Our target is bS20, a protein of the small ribosomal subunit, from Chloroflexota. The site is a helical surface where hydrophobic side chains lie among charged ones.

Here is the target: MPAKKTHKQSVKRNERNHSVLSNTRSIVANARKDLASGDRDTAVESVRLAMRVLDRAVQKGILHKKNASRRKSRLAIHLNNM

And here is the starting antibody Fv: VH: EVQLVQSGAEVKKPGSSVKVSCKASGYTPDRSPIHWVRQAPGQGLEWIGEIVADPSYKNYNQKFKDRATLTVDKSTSTAYMELSSLRSEDTAVYYCARELGSLFQPLGFDIWGQGTLVTVSS VL: DIQMTQSPSSVSASVGDRVTITCKASQGVSNRLAWYQQKPGKSPKLLIYAASNLASGVPSRFSDSGSGTDFTLTISSLQPEDFATYFCQQLKSWLLTFGGGTKVEIK

Predicted complex (target, then binder):
Amino acid sequence: MPAKKTHKQSVKRNERNHSVLSNTRSIVANARKDLASGDRDTAVESVRLAMRVLDRAVQKGILHKKNASRRKSRLAIHLNNM
Amino acid sequence: EVQLVQSGAEVKKPGSSVKVSCKASGYTPDRSPIHWVRQAPGQGLEWIGEIVADPSYKNYNQKFKDRATLTVDKSTSTAYMELSSLRSEDTAVYYCARELGSLFQPLGFDIWGQGTLVTVSS
Amino acid sequence: DIQMTQSPSSVSASVGDRVTITCKASQGVSNRLAWYQQKPGKSPKLLIYAASNLASGVPSRFSDSGSGTDFTLTISSLQPEDFATYFCQQLKSWLLTFGGGTKVEIK
Repeated sequence: MPAKKTHKQSVKRNERNHSVLSNTRSIVANARKDLASGDRDTAVESVRLAMRVLDRAVQKGILHKKNASRRKSRLAIHLNNM
Repeated sequence: EVQLVQSGAEVKKPGSSVKVSCKASGYTPDRSPIHWVRQAPGQGLEWIGEIVADPSYKNYNQKFKDRATLTVDKSTSTAYMELSSLRSEDTAVYYCARELGSLFQPLGFDIWGQGTLVTVSS
Repeated sequence: DIQMTQSPSSVSASVGDRVTITCKASQGVSNRLAWYQQKPGKSPKLLIYAASNLASGVPSRFSDSGSGTDFTLTISSLQPEDFATYFCQQLKSWLLTFGGGTKVEIK
């Protein structure tokens, strides 16, 4: 059935997008945790990864550019204040 | 000295799997990306994917997404690339590489493993 | 997907020659371009990153010019150790891609 094949492909893409978005949120949360720890060397590495993951999520069309920009700005400000 | 040391050459039959190791020394790789790249004989370089161990992050070239698996054993500082359902066109030298990056973007790969030849033949 | 096209595929040159290698991206990559040198049987070595910065230990005879889509690697005075294959790489998109390579051979 044509509709069944199209639905199956849509479910696969949706599951992948949810996984990527969930991983993105986890990585951003980890960066916030490391920022709160006071260990600047660890925080720099965690923020770097978060910036990268947010950018790639935008490039993949999974996260809106404005949302990613807001999250990146908050992370950068926090890191600068350490 | 920062180094990436890879496992030895392998000969595989079509349809099987290979798992190549990449041990990091001279730095702690857990929080920075390790990339995997291959080079078929006489050919250019093809990016397979990247992995960060902590926090867990993986990003694959769509071409390899269904056959490649990237992992890291943090206790041994060793990254692994497993490629399944091997075909003769998978014959290549497989490299791991460390990313040189700024806070906002990757800049290139500054440290490479010595390469692992994987030969797939019937 | 951003395709990287290098030219020429090979060049024959003598020690002391000026060698230029071009790399063209199918879309703008800003300055997110790296160059690598690879000798036979060896892994690639980073030469230039961010389209203008020499990697540590790379001689000043290596330089890059260009931006956006068109980049040129120049070796101002070719040395015996420069006979190798050269690759460009874009790091703008999440799918990292390399040029096809340019082999620099002894004339």

Every structure and outcome we discuss is a model's prediction, and none has been measured. Numbering runs sequentially along each chain, and residues without a heavy-chain or light-chain label belong to the target.

At the start, the heavy-chain loops cover Ile27, Leu49, Met51, Arg52 and Leu79, while light-chain CDR-L3 meets Arg56 and Gln59. Each candidate is built on the best design so far, the reference, and ranked against it.

We begin with heavy-chain p.Gly101Ser, in CDR-H3, a predicted gain. The glycine only grazes target Arg48, whereas serine packs against it, so a small side chain probably fills unused space. This candidate becomes the reference.

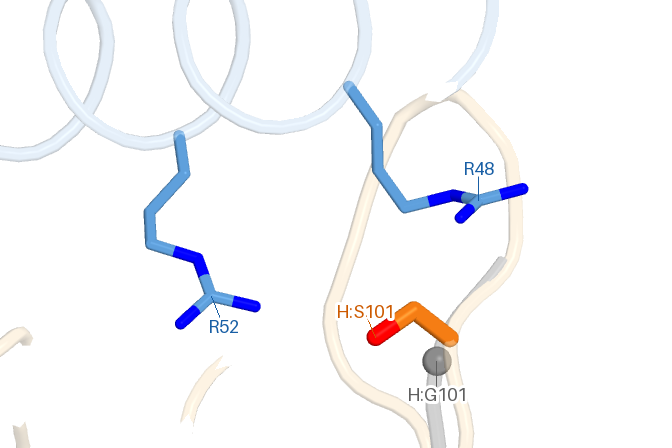
Heavy-chain p.Gly101Ser is shown with the old residue in gray, the new in orange, and target Arg48 and Arg52 in blue. Throughout, dashed lines are the polar contacts of just the one model drawn; the text follows the consensus of the predictions, so the two can differ.

Heavy-chain p.Asn59Met / light-chain p.Trp94Lys is expected to reduce affinity greatly. The CDR-H2 asparagine makes only marginal contact, but the CDR-L3 tryptophan lies against Arg56, Gln59 and Lys60. Lysine there could be repelled, though the model finds no reliable pose to check this against.

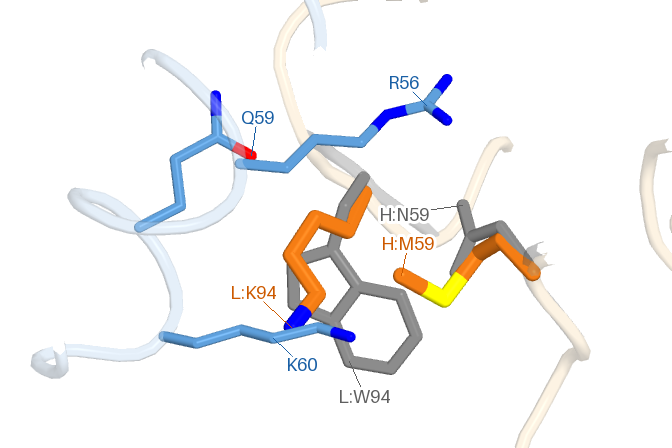
Heavy-chain p.Asn59Met / light-chain p.Trp94Lys is laid onto the earlier pose, beside target Arg56, Gln59 and Lys60.

With heavy-chain p.Arg31Tyr/p.Tyr57Phe, predicted affinity decreases. The antibody sits differently: its CDR-H1 residue leaves Thr42 and Glu45 for Arg48, Met51 and Arg52. The CDR-H2 ring, now without a hydroxyl, loses its hydrogen bond to Arg56 and moves from Ile27, Leu49 and Val53 to Met51, Ala76 and Leu79. Either mutation could drive the shift.

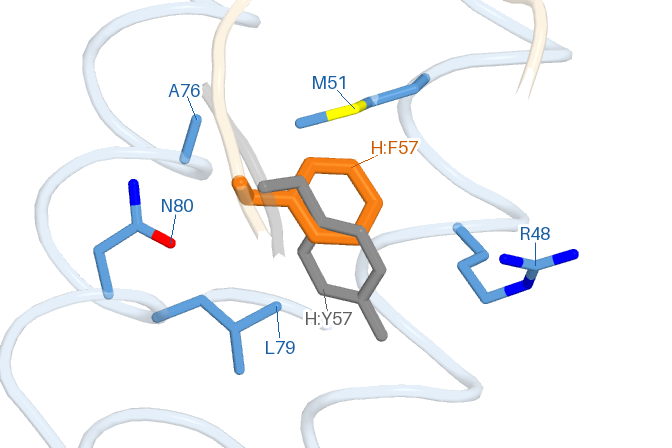
Heavy-chain p.Tyr57Phe appears near target Met51, Ala76 and Leu79, with the old binder laid onto the new pose.

Heavy-chain p.Pro55Leu / light-chain p.Arg32Gly gives a large predicted loss. Leucine keeps the proline's contact with Leu49 and adds Asn30, while the CDR-L1 glycine gives up only a faint touch on Asp55. These contacts don't explain the result; greater loop flexibility might.

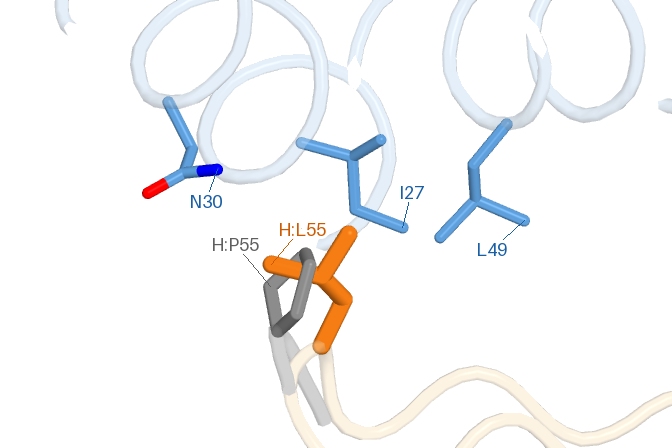
Heavy-chain p.Pro55Leu is drawn with target Ile27, Asn30 and Leu49.

Heavy-chain p.Ser102Asn is predicted to be harmless, with no clear benefit. A backbone hydrogen bond from CDR-H3 to Arg48 fades to a glancing contact, and heavy-chain Ser101 stops packing there too. The contacts leave it unclear why this costs so little. We keep the serine.

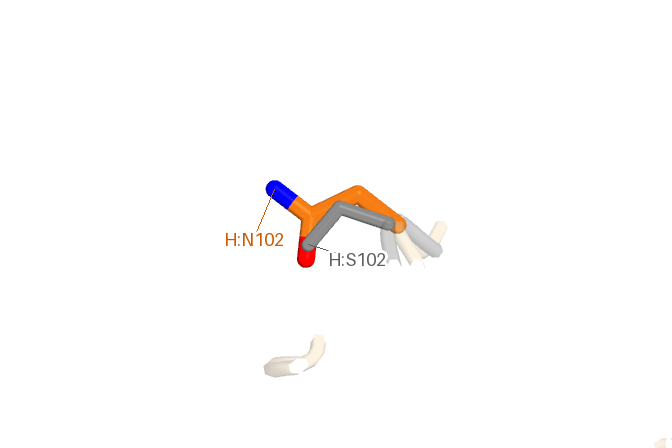
Heavy-chain p.Ser102Asn has no target residue near enough to draw.

For heavy-chain p.Val52Phe / light-chain p.Trp94Thr, predicted affinity decreases sharply. No dependable pose emerges. Phenylalanine may crowd the spot where valine meets Leu49, and threonine may be too small to replace the tryptophan across Arg56, Gln59 and Lys60.

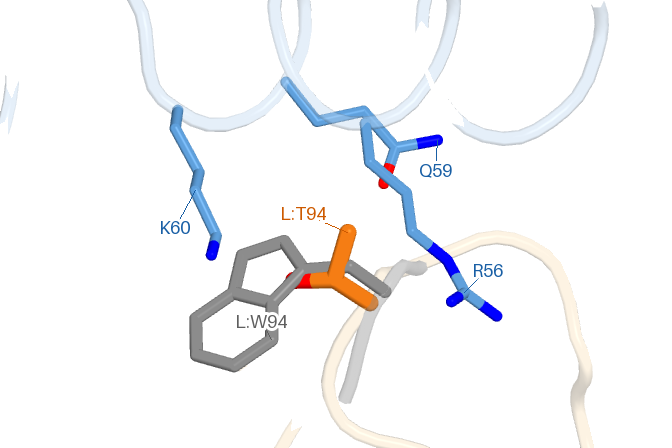
Light-chain p.Trp94Thr is overlaid on the earlier pose, with target Arg56, Gln59 and Lys60.

Heavy-chain p.Arg31Gly/p.Glu99Thr is predicted to be harmful. The arginine's packing against Thr42 and Glu45 disappears, as does the CDR-H3 glutamate's salt bridge to Arg52. Neither replacement holds a steady contact, and the pose changes, suggesting that one or both charged residues help orient the antibody.

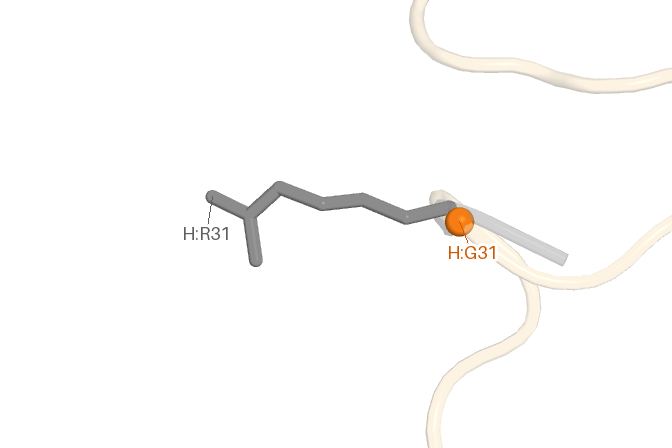
Heavy-chain p.Arg31Gly is shown with the old binder laid onto the new pose and no target residue within drawing range.

Within CDR-H3, heavy-chain p.Ser101Asn/p.Phe104Thr is expected to reduce affinity. Asparagine still packs against Arg48 and adds a hydrogen bond. But where phenylalanine rests on Met51 and Ala76, threonine merely brushes Met51 and Asp55. The lost hydrophobic packing plausibly outweighs the new polar contact.

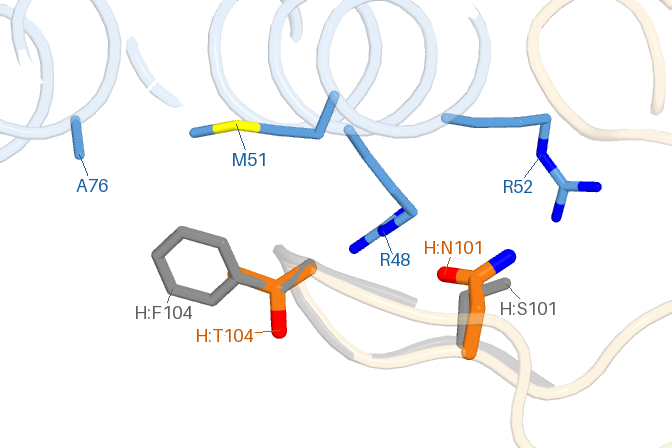
Heavy-chain p.Ser101Asn/p.Phe104Thr appears with target Arg48, Met51, Arg52 and Ala76.

Heavy-chain p.Tyr57Asp / light-chain p.Leu96Phe is expected to enhance affinity. Aspartate keeps the tyrosine's packing against Ile27 and Leu49, though not Val53. It also hydrogen-bonds to Asn23 and turns the hydrogen bond with Arg56 into a salt bridge, a natural match for this basic surface. Light-chain position 96 has no lasting target contact before or after, but could act indirectly.

Elsewhere, light-chain Trp94 trades Lys60 for Arg52, heavy-chain Glu50 loses a salt bridge to Arg56, and light-chain Lys92 loses its backbone hydrogen bond to Gln59. Both mutations carry into the new reference.

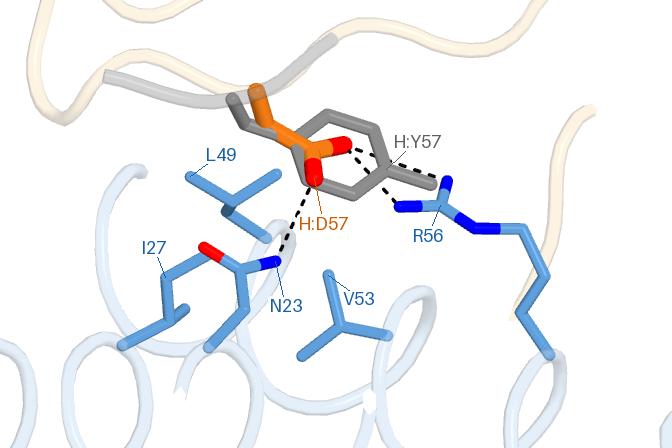
Heavy-chain p.Tyr57Asp is drawn among target Asn23, Ile27, Leu49, Val53 and Arg56.

Heavy-chain p.Asp57Tyr / light-chain p.Ser52Asn brings a predicted loss. The restored tyrosine packs broadly, against Ile27, Leu49, Arg52, Val53 and Arg56, but lacks the salt bridge and the bond to Asn23. Heavy-chain Pro33 also leaves Arg52. Since the CDR-L2 position makes no steady contact either way, this points toward the aspartate's value without isolating it.

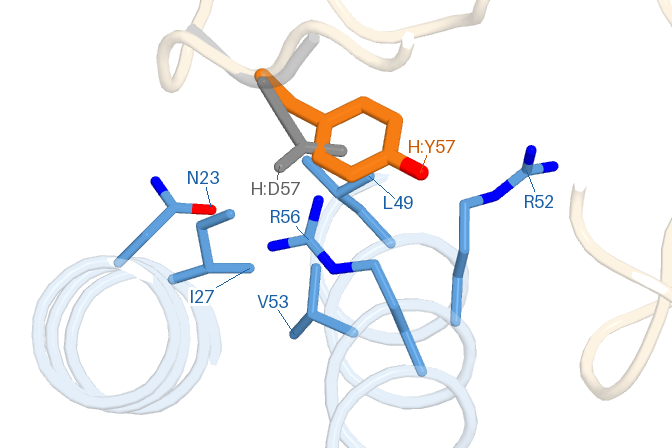
Heavy-chain p.Asp57Tyr is drawn among target Asn23, Ile27, Leu49, Arg52, Val53 and Arg56.

Heavy-chain p.Pro33Gly/p.Ser102Phe is predicted to be very harmful. In the reference, the CDR-H1 proline leans on Arg52 and the serine makes a backbone hydrogen bond to Arg48. The candidate cannot be placed with confidence, so a looser loop and excess bulk are only possible explanations.

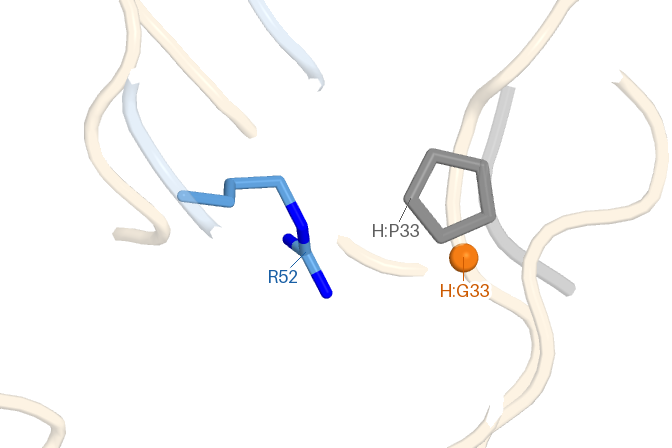
Heavy-chain p.Pro33Gly is shown beside target Arg52.

Heavy-chain p.Ser102Pro / light-chain p.Trp94Pro produces a large predicted loss, with no trustworthy pose. The original residues make backbone hydrogen bonds, to Arg48 and Gln59 respectively. Proline restricts the backbone and has no amide hydrogen, so it could disturb either loop.

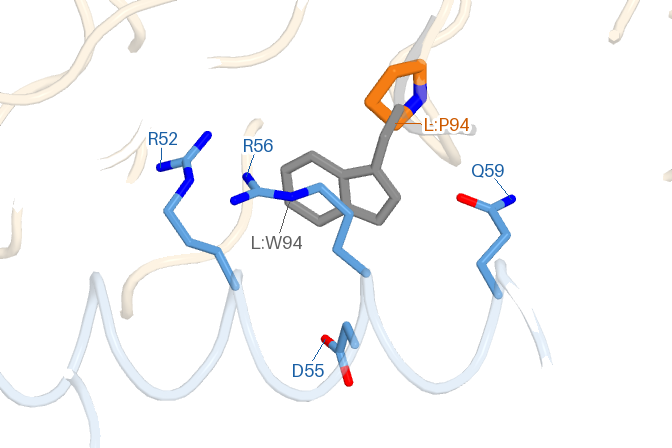
Light-chain p.Trp94Pro is laid onto the earlier pose, near target Arg52, Asp55, Arg56 and Gln59.

With light-chain p.Trp94Ile alone, predicted affinity decreases. Isoleucine retains packing against Arg56 and Gln59 and the backbone hydrogen bond, but loses Arg52 and the other hydrogen bond to Gln59. Heavy-chain contacts shift too: heavy-chain Glu50 and Val52 gain some, while heavy-chain Pro33 and Asp57 lose packing. This single mutation shows the model's preference for tryptophan, perhaps because its broad ring can both lie against arginines and donate a hydrogen bond.

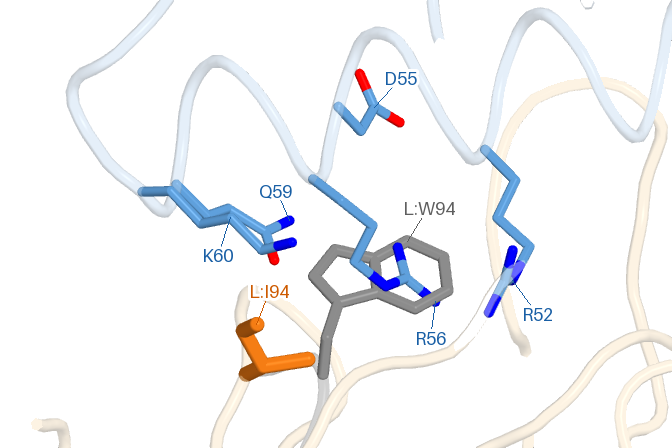
Light-chain p.Trp94Ile appears with target Arg52, Asp55, Arg56, Gln59 and Lys60.

Light-chain p.Lys92Ser/p.Trp94Asn is expected to reduce affinity. Serine makes a backbone hydrogen bond to Gln59, which the lysine hardly reaches. Asparagine preserves the tryptophan's hydrogen bonding to Gln59, yet packs only against Arg56. Hydrogen bonds apparently cannot stand in for the ring's surface.

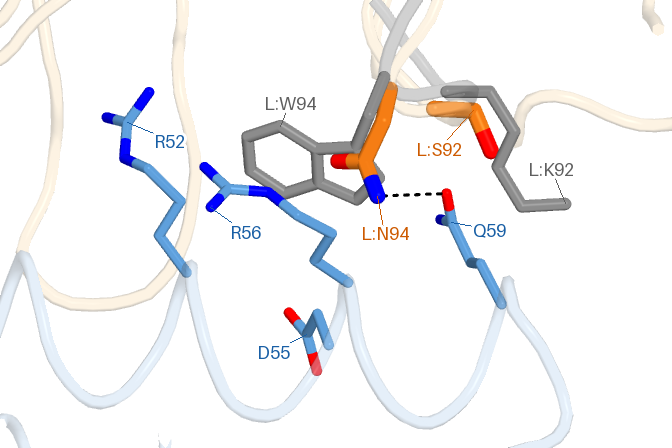
Light-chain p.Lys92Ser/p.Trp94Asn is shown with target Arg52, Asp55, Arg56 and Gln59.

For heavy-chain p.Glu50Gly/p.Leu103Val, the predicted loss is large. Glycine removes a CDR-H2 salt bridge to Arg52, and the shorter valine in CDR-H3 keeps Val47 and Leu79 but misses Met51. Farther off, heavy-chain Arg31 loses its bonds to Asp34 and Ser46, and heavy-chain Val52 leaves Leu49. Charge pairing and packing suffer together, so we cannot apportion the cost.

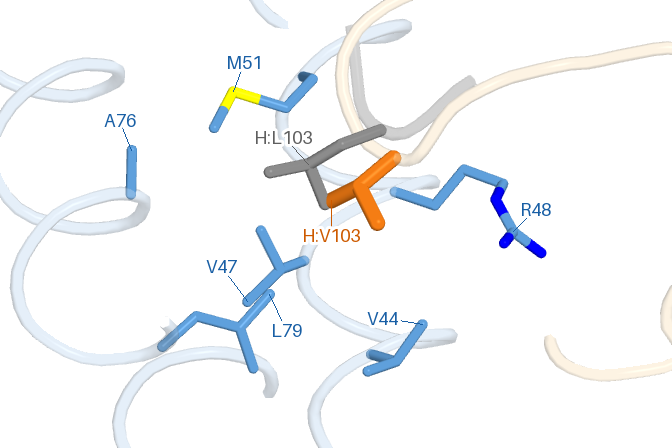
Heavy-chain p.Leu103Val is drawn with target residues including Val47, Met51 and Leu79.

Heavy-chain p.Arg31Glu/p.Glu50Asp is predicted to be severely harmful, leaving no convincing pose. Glutamate puts a negative charge where arginine pairs with Asp34, which invites repulsion. Aspartate conserves the charge facing Arg52 but may be too short to reach it.

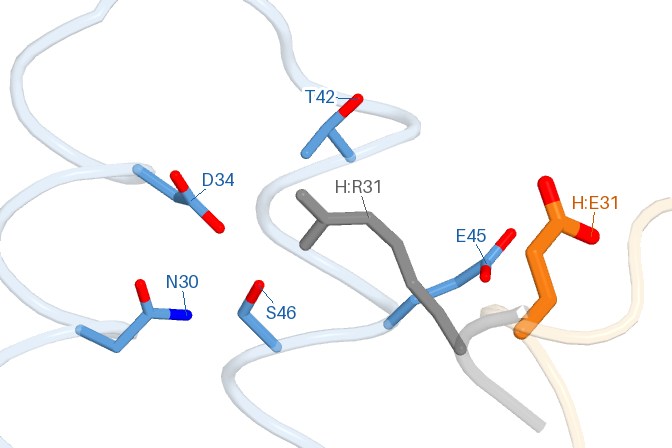
Heavy-chain p.Arg31Glu is overlaid on the earlier pose, near target Asp34, Glu45 and Ser46.

With heavy-chain p.Ser102Val / light-chain p.Trp94Arg, predicted affinity decreases steeply, and the placement is again uncertain. Branched valine could distort the backbone that bonds to Arg48, while the new arginine would bring positive charge to where tryptophan lies against Arg52 and Arg56. The reference stands.

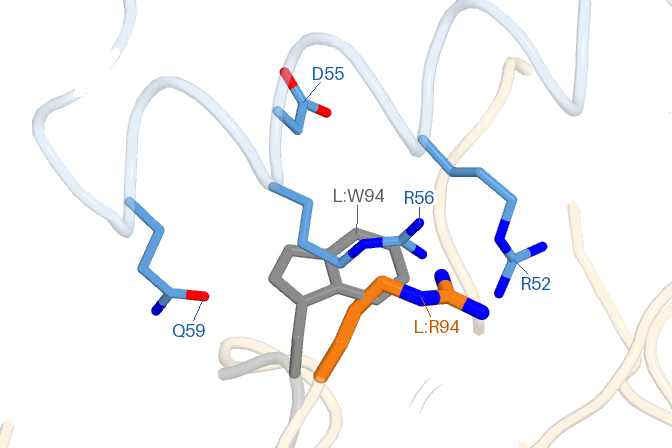
Light-chain p.Trp94Arg is laid onto the earlier pose, beside target Arg52, Asp55, Arg56 and Gln59.

The best design in the series therefore carries heavy-chain p.Gly101Ser/p.Tyr57Asp and light-chain p.Leu96Phe. It represents a large predicted gain over the start, and its interface is modelled with moderate confidence.

Here is its sequence: VH: EVQLVQSGAEVKKPGSSVKVSCKASGYTPDRSPIHWVRQAPGQGLEWIGEIVADPSDKNYNQKFKDRATLTVDKSTSTAYMELSSLRSEDTAVYYCARELSSLFQPLGFDIWGQGTLVTVSS VL: DIQMTQSPSSVSASVGDRVTITCKASQGVSNRLAWYQQKPGKSPKLLIYAASNLASGVPSRFSDSGSGTDFTLTISSLQPEDFATYFCQQLKSWLFTFGGGTKVEIK

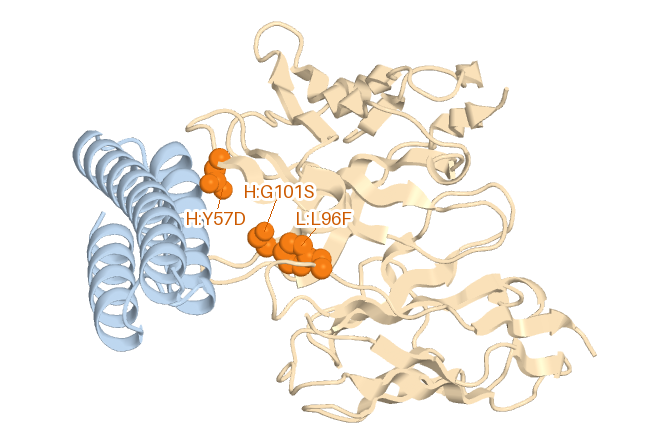
The whole final complex shows the target in pale blue and the binder in pale orange, with side chains that differ from the start as orange spheres.

So what does this target want from a binder? The predictions favor acidic side chains facing its arginines: heavy-chain Glu50 and Glu99 at target Arg52, and heavy-chain Asp57 at target Arg56. The pairing reverses at target Asp34, which is met by heavy-chain Arg31.

They also favor hydrophobic cover, with heavy-chain Leu103 and Phe104 over the patch around target Met51, and heavy-chain Val52 and Pro55 on target Leu49. The clearest evidence, from single mutations, supports serine over glycine at heavy-chain position 101, against target Arg48, and tryptophan at light-chain position 94, spanning target Arg52, Arg56 and Gln59. Heavy-chain position 102 accepts either serine or asparagine.

The warnings rest mostly on paired mutations and are less certain position by position. Still, the predictions argue against replacing that tryptophan, removing or reversing the paired charges, shrinking the hydrophobic residues of CDR-H3, and introducing glycine or proline into these loops.